Nanobody variants against the nitrite reductase small subunit NirD

The nanobody covered a surface of NirD, the small subunit of a Streptomycetaceae nitrite reductase, made mostly of strands and loops. This surface offered acidic side chains, exposed backbone groups and several hydrophobic patches. All structures and outcomes described here were predicted by computation, and none was measured in an experiment.

Target sequence: MHRTERARTVELGTPDGHWIAVCDALELEPDSGTAVLLPGGDQAAVFRTAAGELLAVGNRDPFADAWAIADGITGSVDGTPTVSSPLHKRLFDLRTGACLDDPSRTLPTWPVRLHPAA

Starting nanobody sequence: EVQLVESGGGLVQPGGSLRLSCAASGFTISSYRMSWVRQAPGKGLEWIGRIGKSGRTNYNPSLKSLVTISRDNSKNTLYLQMNSLRAEDTATYYCARLGNGSSPSGGGFDIWGQGTTVTVSS

In silico complex, binder last:
Amino acid sequence: MHRTERARTVELGTPDGHWIAVCDALELEPDSGTAVLLPGGDQAAVFRTAAGELLAVGNRDPFADAWAIADGITGSVDGTPTVSSPLHKRLFDLRTGACLDDPSRTLPTWPVRLHPAA
Amino acid sequence: EVQLVESGGGLVQPGGSLRLSCAASGFTISSYRMSWVRQAPGKGLEWIGRIGKSGRTNYNPSLKSLVTISRDNSKNTLYLQMNSLRAEDTATYYCARLGNGSSPSGGGFDIWGQGTTVTVSS
């Protein structure tokens, strides 16, 4: 049987409306983030929630100045998907990037999609 | 009783290679996600990568071509292989266990080693 592996690529949307490929969909883990490189050397952390939602936030923890958000623990607060920083245990809203304890501190976010190929 | 002990650090010339070890006691290393993190003098922590319970790895993409994380479950030991070392790789290297908690206020690295220092200098 010829089972063509679909080219399933995770893409992040840029502010100017373009999509950039950042990793293979098979690299996504169900209970933690996947660190990916962006043009210009920045890093994002890509998550798939228990509900199957794809979300991307910046990989830099602004409280620790460390590139560690992808190694954080996912969870939810009142239906809001979250990630805790592994270094300080603070929670960030995965949809908005906002720190729940200090909403003035935010991670950048990007739209996420899987490659549209069938 | 639970502890992580790193070893294998030292002085290495630019372009050299080094393998660090992280011996775990008091718990089974394959039951947790395990990570390597480093801190250069005067800088914040930099996550290097992790190895999951199944042995699957994920790396800081800026370091992916230079590092390999592995483990030997029979020795309960985590390894970090580093190649093509540069002066900017001078740092204290830590292994850390990612806790298995899932609460909104919990999670993160719950056990750290004392660190091992790598100096890359000609």

Residues are numbered sequentially along each chain, without an antibody numbering scheme. At the start, binder Ser35, Trp47 and Arg50 gathered around target Asp71, while binder Leu45, Phe109 and Trp112 lay against target Leu87. Binder Asn60, Pro61 and Ser62 met the strands carrying target Ala35 and Gln43. Each variant was made by editing the best nanobody so far, called the template, and was compared with it.

1. Gly107→Ser, in CDR3, was predicted to be tolerated, with no gain, and the template stayed. Glycine had only grazed target Ile73 and Ser84, and serine lay just as loosely beside target Ile73 and Lys89. The added hydroxyl found no hydrogen-bonding partner on NirD.

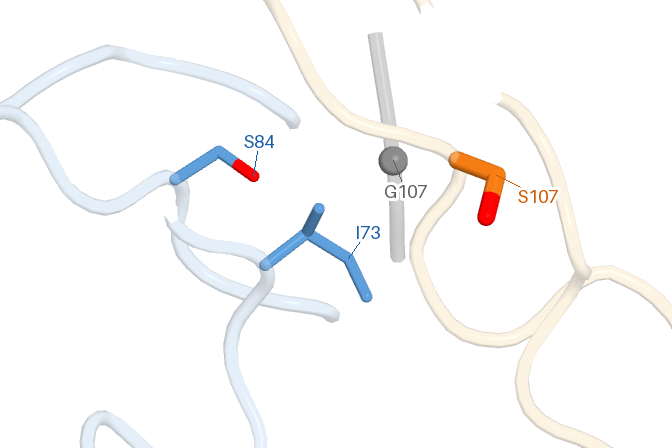
Gly107→Ser is shown with the old residue in gray, the new one in orange and target Ile73 and Ser84 in blue. Throughout, dashed lines are the polar contacts of just the one model drawn; a bond that most other predictions lack is treated as absent in the text.

2. Gly107→Ala/Phe109→Pro, both in CDR3, ranked worse and was dropped. Phe109 had rested against target Pro86 and Leu87 and made a main-chain hydrogen bond with Pro86. The variant could not be placed reliably on NirD. Proline lacks both an aromatic ring and a backbone NH, a plausible cause, although the alanine may have contributed.

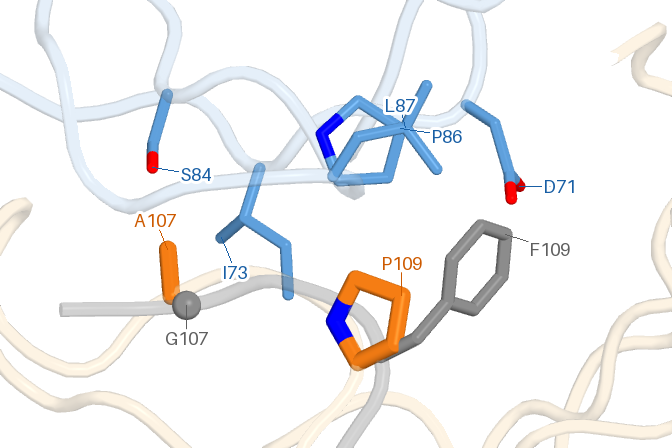
Gly107→Ala/Phe109→Pro is shown with target Ile73, Ser84, Pro86 and Leu87.

3. Tyr59→Phe/Phe109→Tyr ranked far better and became the template. In CDR2, either ring at position 59 merely brushed target Ala35. Tyr109 kept the phenylalanine's contacts with target Pro86 and Leu87 and also reached target Asp71, forming a hydrogen bond. A hydroxyl that engaged the carboxylate while preserving the ring's packing was the likelier source of the gain, though neither edit was tried alone.

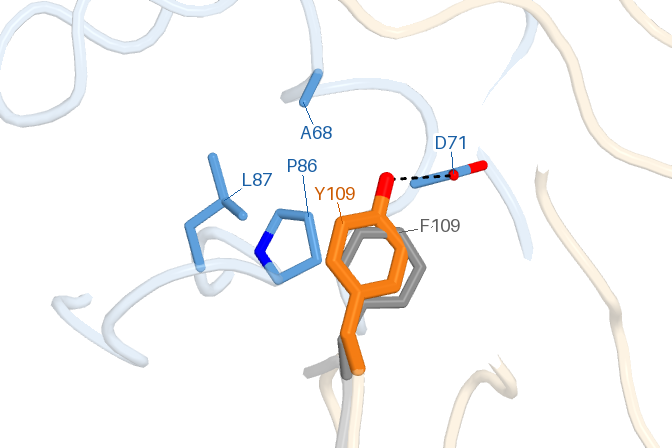
Phe109→Tyr is shown with target Asp71, Pro86 and Leu87.

4. Arg33→Lys/Arg50→Lys was predicted to be severely damaging and was discarded. In CDR1, Lys33 kept a hydrogen bond to the backbone of target Asp31 but lost the packing there and the bond to target Ser32. In CDR2, Lys50 retained arginine's contacts, including the salt bridge with target Asp71, and added a bond to Ser32. Preserving positive charge at both positions was evidently not enough.

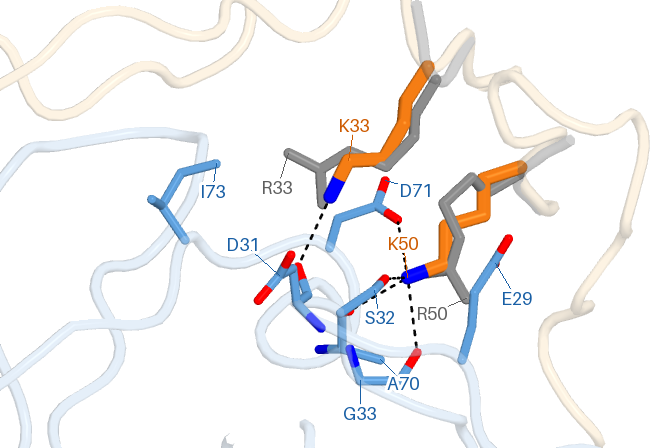
Arg33→Lys/Arg50→Lys is shown with target Asp31, Ser32 and Asp71.

5. Phe59→Tyr/Leu98→Met ranked level with the template, which was retained. Position 59 stayed marginal, while CDR3 residue 98 shifted its packing from target Asp71 to Ile73 and Pro86. Binder Arg33 gained a salt bridge with Asp71 but lost its bond to target Asp31, and binder Trp47 lost packing with target Ala35 and Ala70. Gains and losses may have cancelled.

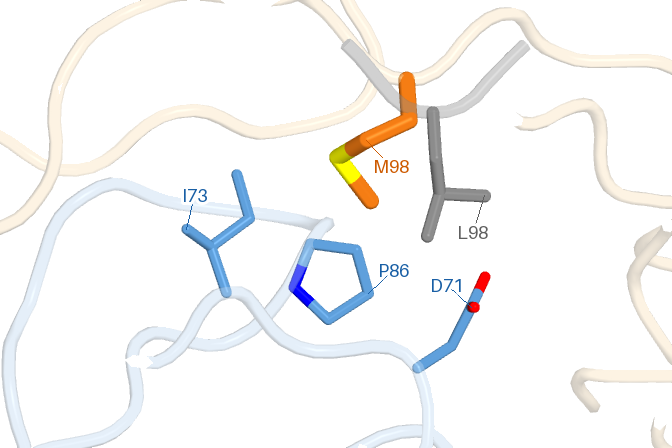
Leu98→Met is shown with target Asp71, Ile73 and Pro86.

6. Tyr109→His was expected to hurt greatly, so tyrosine stayed. It had linked target Asp71 with the Pro86–Leu87 loop, whereas the histidine variant had no dependable binding geometry. Histidine can also form hydrogen bonds, but its shorter, more polar side chain probably could not serve both sites.

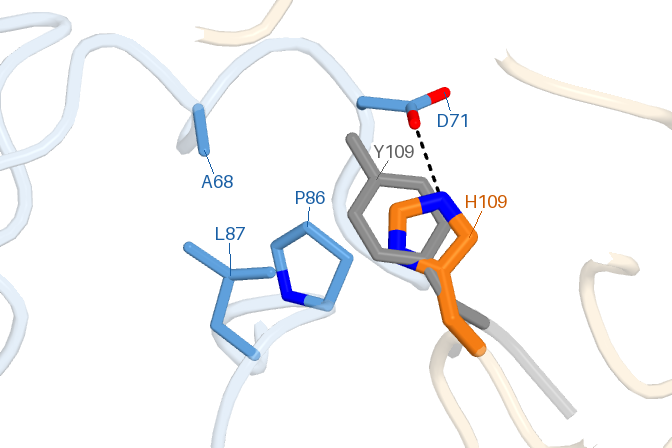
Tyr109→His is shown with target Asp71, Pro86 and Leu87.

7. Asn58→Lys/Gly99→Pro was predicted to be highly advantageous, and both edits entered the template. In CDR2, Lys58 gave up asparagine's hydrogen bond to the backbone of target Ala35 and bonded to target Thr34 and the Glu27 backbone. In CDR3, Pro99 settled against target Ile73, which glycine had scarcely reached. Proline offers nonpolar surface and can stiffen a loop, but this comparison alone could not divide the credit.

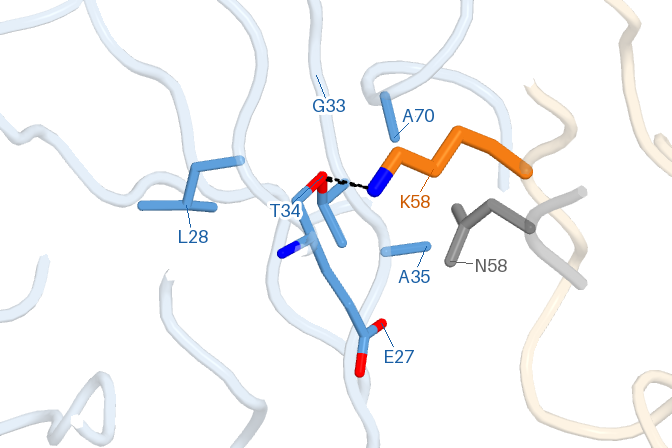
Asn58→Lys is shown with target Glu27, Thr34 and Ala35.

8. With Phe59→Tyr/Leu98→Arg, the design ranked worse, and neither edit was kept. Arg98 still lay against target Ile73 and added hydrogen bonds to the target backbone at Asp31 and Gly72. However, Tyr59 made no lasting contact, binder Arg56 lost packing with target Glu29, and binder Lys58 lost its bond to target Thr34. The new bonds may not have repaid these losses and the cost of partly burying a charge.

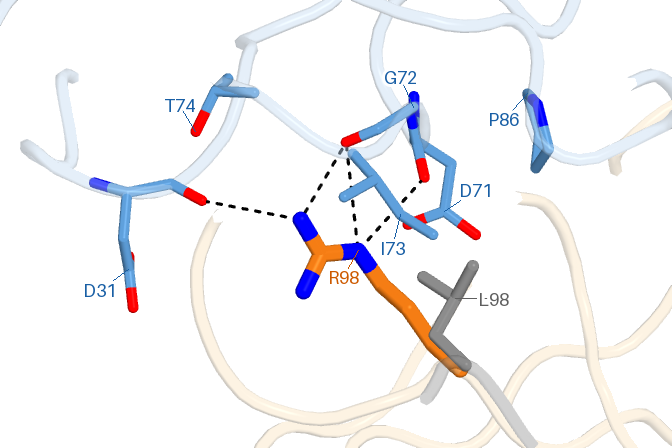
Leu98→Arg is shown with target Asp31, Gly72 and Ile73.

9. Arg50→Gly/Gly107→Asp was expected to hurt and was set aside. Removing the arginine side chain erased its salt bridge with target Asp71 and its hydrogen bonds to target Ser32, Gly33 and Ala70. Binder Lys58 took over bonds to Ser32 and Gly33, perhaps softening the loss. Asp107 preserved glycine's main-chain bond to target Ser84, leaving position 50 the likelier cause.

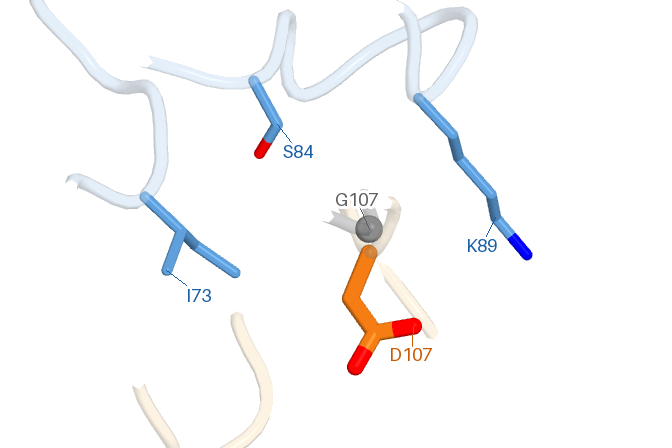
Gly107→Asp is shown with target Ile73, Ser84 and Lys89.

10. Ser54→Lys/Leu98→Asn was predicted to be damaging, and the template stood. Neither residue at CDR2 position 54 engaged NirD consistently. Asn98 maintained contact with target Ile73 and added a hydrogen bond to the backbone of target Asp71. The contacts did not explain the decline, although a polar amide may suit an isoleucine neighbor less well than leucine does.

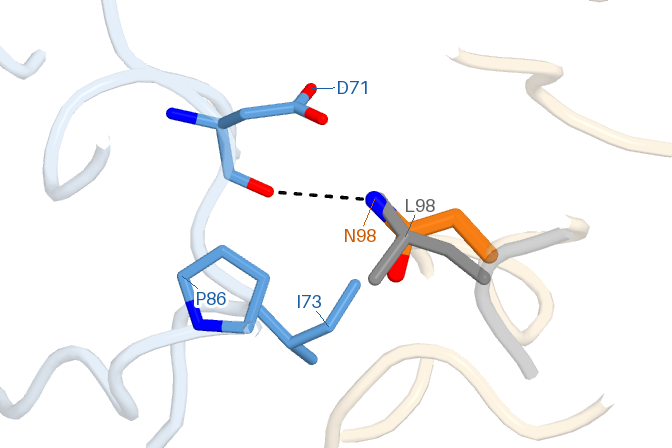
Leu98→Asn is shown with target Asp71, Ile73 and Pro86.

11. Ser102→Leu, in CDR3, made little difference to the ranking and was not adopted. Serine had skimmed target Thr74 and Gly75, whereas leucine packed against both and against target Ile73 and Leu91. Covering more of these strands brought no predicted benefit, for reasons the contacts did not reveal.

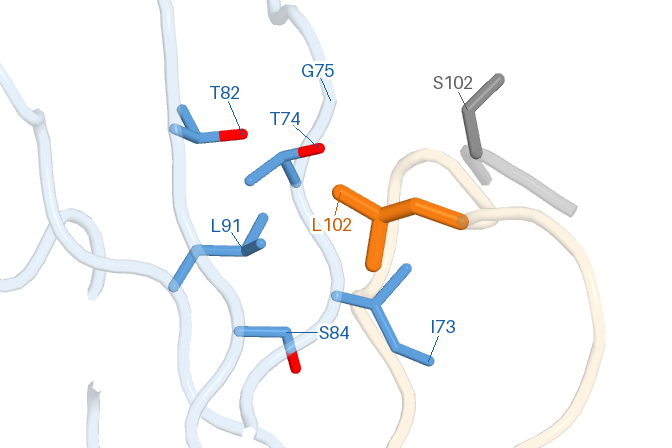
Ser102→Leu is shown with target Ile73, Thr74, Gly75 and Leu91.

12. Pro104→Leu was expected neither to help nor to hurt, and proline remained. At this CDR3 position, both residues made only glancing contact with target Ser76, Val77 and Leu91. The site seemed too peripheral for a larger hydrophobic group to matter.

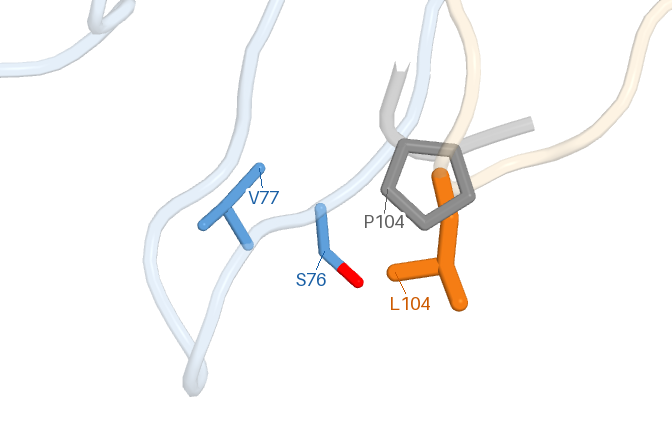
Pro104→Leu is shown with target Ser76 and Val77.

13. The CDR3 pair Pro104→Asn/Gly106→Thr was predicted to be tolerated but did not displace the template. Asn104 gained a hydrogen bond to the backbone of target Ser76, while Thr106, like glycine, hovered near target Ser84. A bond at the rim may be worth little because water can satisfy the same groups.

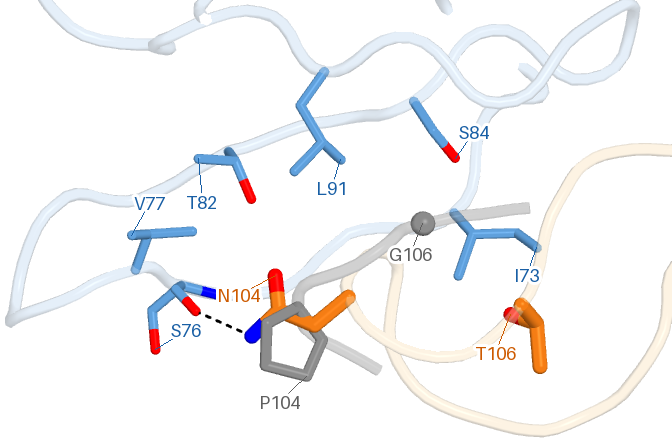
Pro104→Asn/Gly106→Thr is shown with target Ile73, Ser76 and Ser84.

14. Arg56→Lys/Gly106→Glu ranked worse and was dropped. In CDR2, Arg56 had bonded to the backbone of target Leu26, lain along target Glu27 and Glu29, and formed a salt bridge with the latter. Lysine kept only the packing with Glu29. Glu106 hardly met NirD, and neighboring binder Gly107 lost its bond to target Ser84. Either edit could have been responsible.

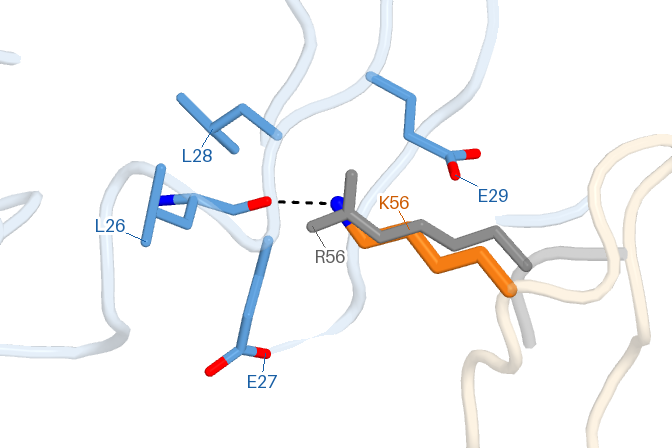
Arg56→Lys is shown with target Leu26, Glu27 and Glu29.

15. Ser35→Asn, in CDR1, was predicted to be strongly damaging and was rejected. Serine's hydrogen bond to target Asp71 gave way to a faint contact, and binder Arg50 lost its packing against the same aspartate. The larger amide probably fitted poorly among the side chains converging there.

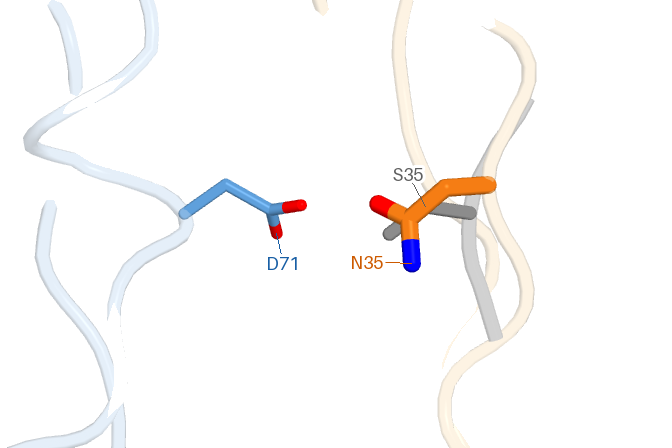
Ser35→Asn is shown with target Asp71.

16. On its own, Arg50→Lys ranked far worse, so arginine was retained. Lysine reproduced the salt bridge with target Asp71 and the hydrogen bonds to target Ser32, Gly33 and Ala70. Only the packing of binder Arg56 against target Glu27 disappeared, which hardly explained so large a fall. Arginine's flat guanidinium group may have served these partners with better geometry than lysine's amine could.

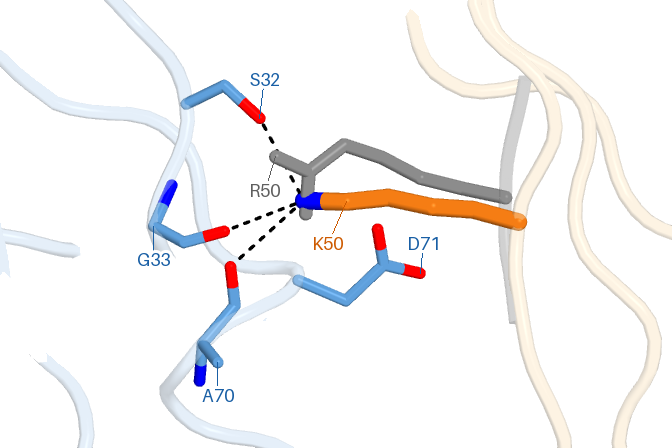
Arg50→Lys is shown with target Ser32, Gly33, Ala70 and Asp71.

17. Ser35→Tyr/Tyr109→Trp was expected to hurt badly and was discarded. Both original residues had hydrogen-bonded to target Asp71, and the variant yielded no trustworthy arrangement on NirD. Crowding by the larger side chains was a reasonable explanation, but their separate effects were unknown.

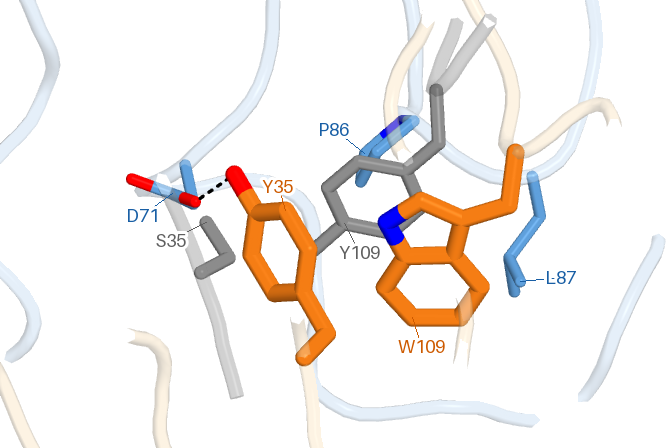
Ser35→Tyr/Tyr109→Trp is shown with target Asp71, Pro86 and Leu87.

18. Pro99→Ala ranked worse, leaving proline in the template. Alanine only just reached target Ile73, much like the original glycine. This single edit showed that proline mattered to the prediction, presumably through its packing against Ile73, its restraint of CDR3, or both.

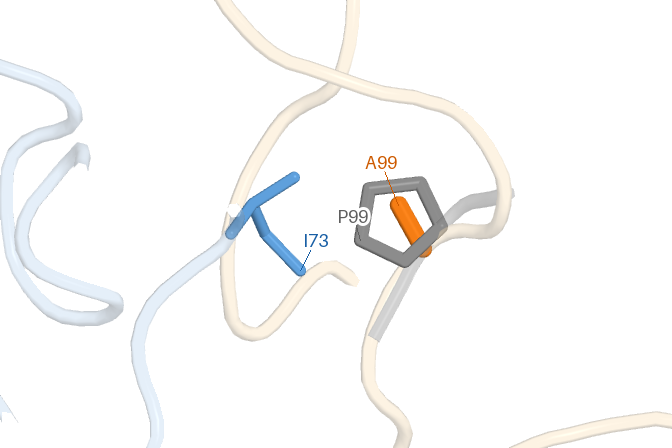
Pro99→Ala is shown with target Ile73.

19. Lys58→Asn was expected to help, and the variant became the template. Asparagine surrendered lysine's hydrogen bonds to target Glu27 and Thr34, but it bonded to the backbone of target Ala35 and fitted against Thr34 and Ala35. Binder Trp47 regained packing with target Ala35 and Ala70, and binder Arg33 replaced Arg50 as the partner of target Ser32. The shorter amide apparently suited this strand better, and the reversal pointed to Gly99→Pro as the source of the gain in variant 7.

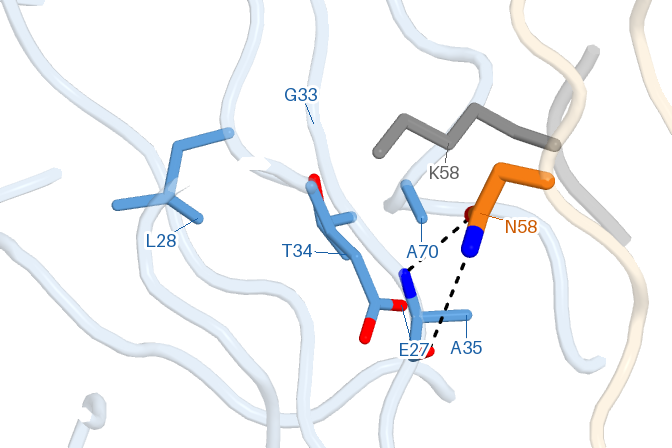
Lys58→Asn is shown with target Glu27, Thr34 and Ala35.

Variant 19 was the best design overall. It carried Tyr59→Phe/Gly99→Pro/Phe109→Tyr, ranked far better than the start and had a confidently predicted interface.

Final nanobody sequence: EVQLVESGGGLVQPGGSLRLSCAASGFTISSYRMSWVRQAPGKGLEWIGRIGKSGRTNFNPSLKSLVTISRDNSKNTLYLQMNSLRAEDTATYYCARLPNGSSPSGGGYDIWGQGTTVTVSS

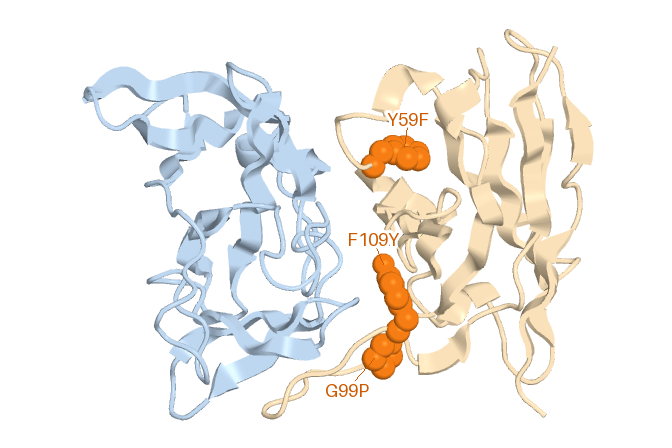
The final complex is shown with NirD in pale blue, the nanobody in pale orange and the side chains that differ from the start as orange spheres.

The predictions favored a binder that surrounded target Asp71 with closely fitted hydrogen-bond donors: a small serine at position 35, tryptophan at 47, arginine at 50 and tyrosine at 109. Nonpolar packing flanked this center, with binder Leu98 and Pro99 against target Ile73, and binder Leu45, Tyr109 and Trp112 against the target's Pro86–Leu87 loop. Asparagine was preferred to lysine at binder position 58, beside the backbone of target Ala35. The best design also kept its Arg33 by target Asp31, its Arg56 paired with target Glu29, and its framework residues 60 to 62 against target Gln43.

The predictions disfavored lysine at binder position 50, larger residues at 35, histidine at 109 and loss of proline at 99. Polar residues at 98 also fared poorly, though only paired edits tested them. Extra contacts from positions 102 and 104 earned nothing, so the modelled preference was for a precise fit around target Asp71 and Ile73 over broader coverage at the rim.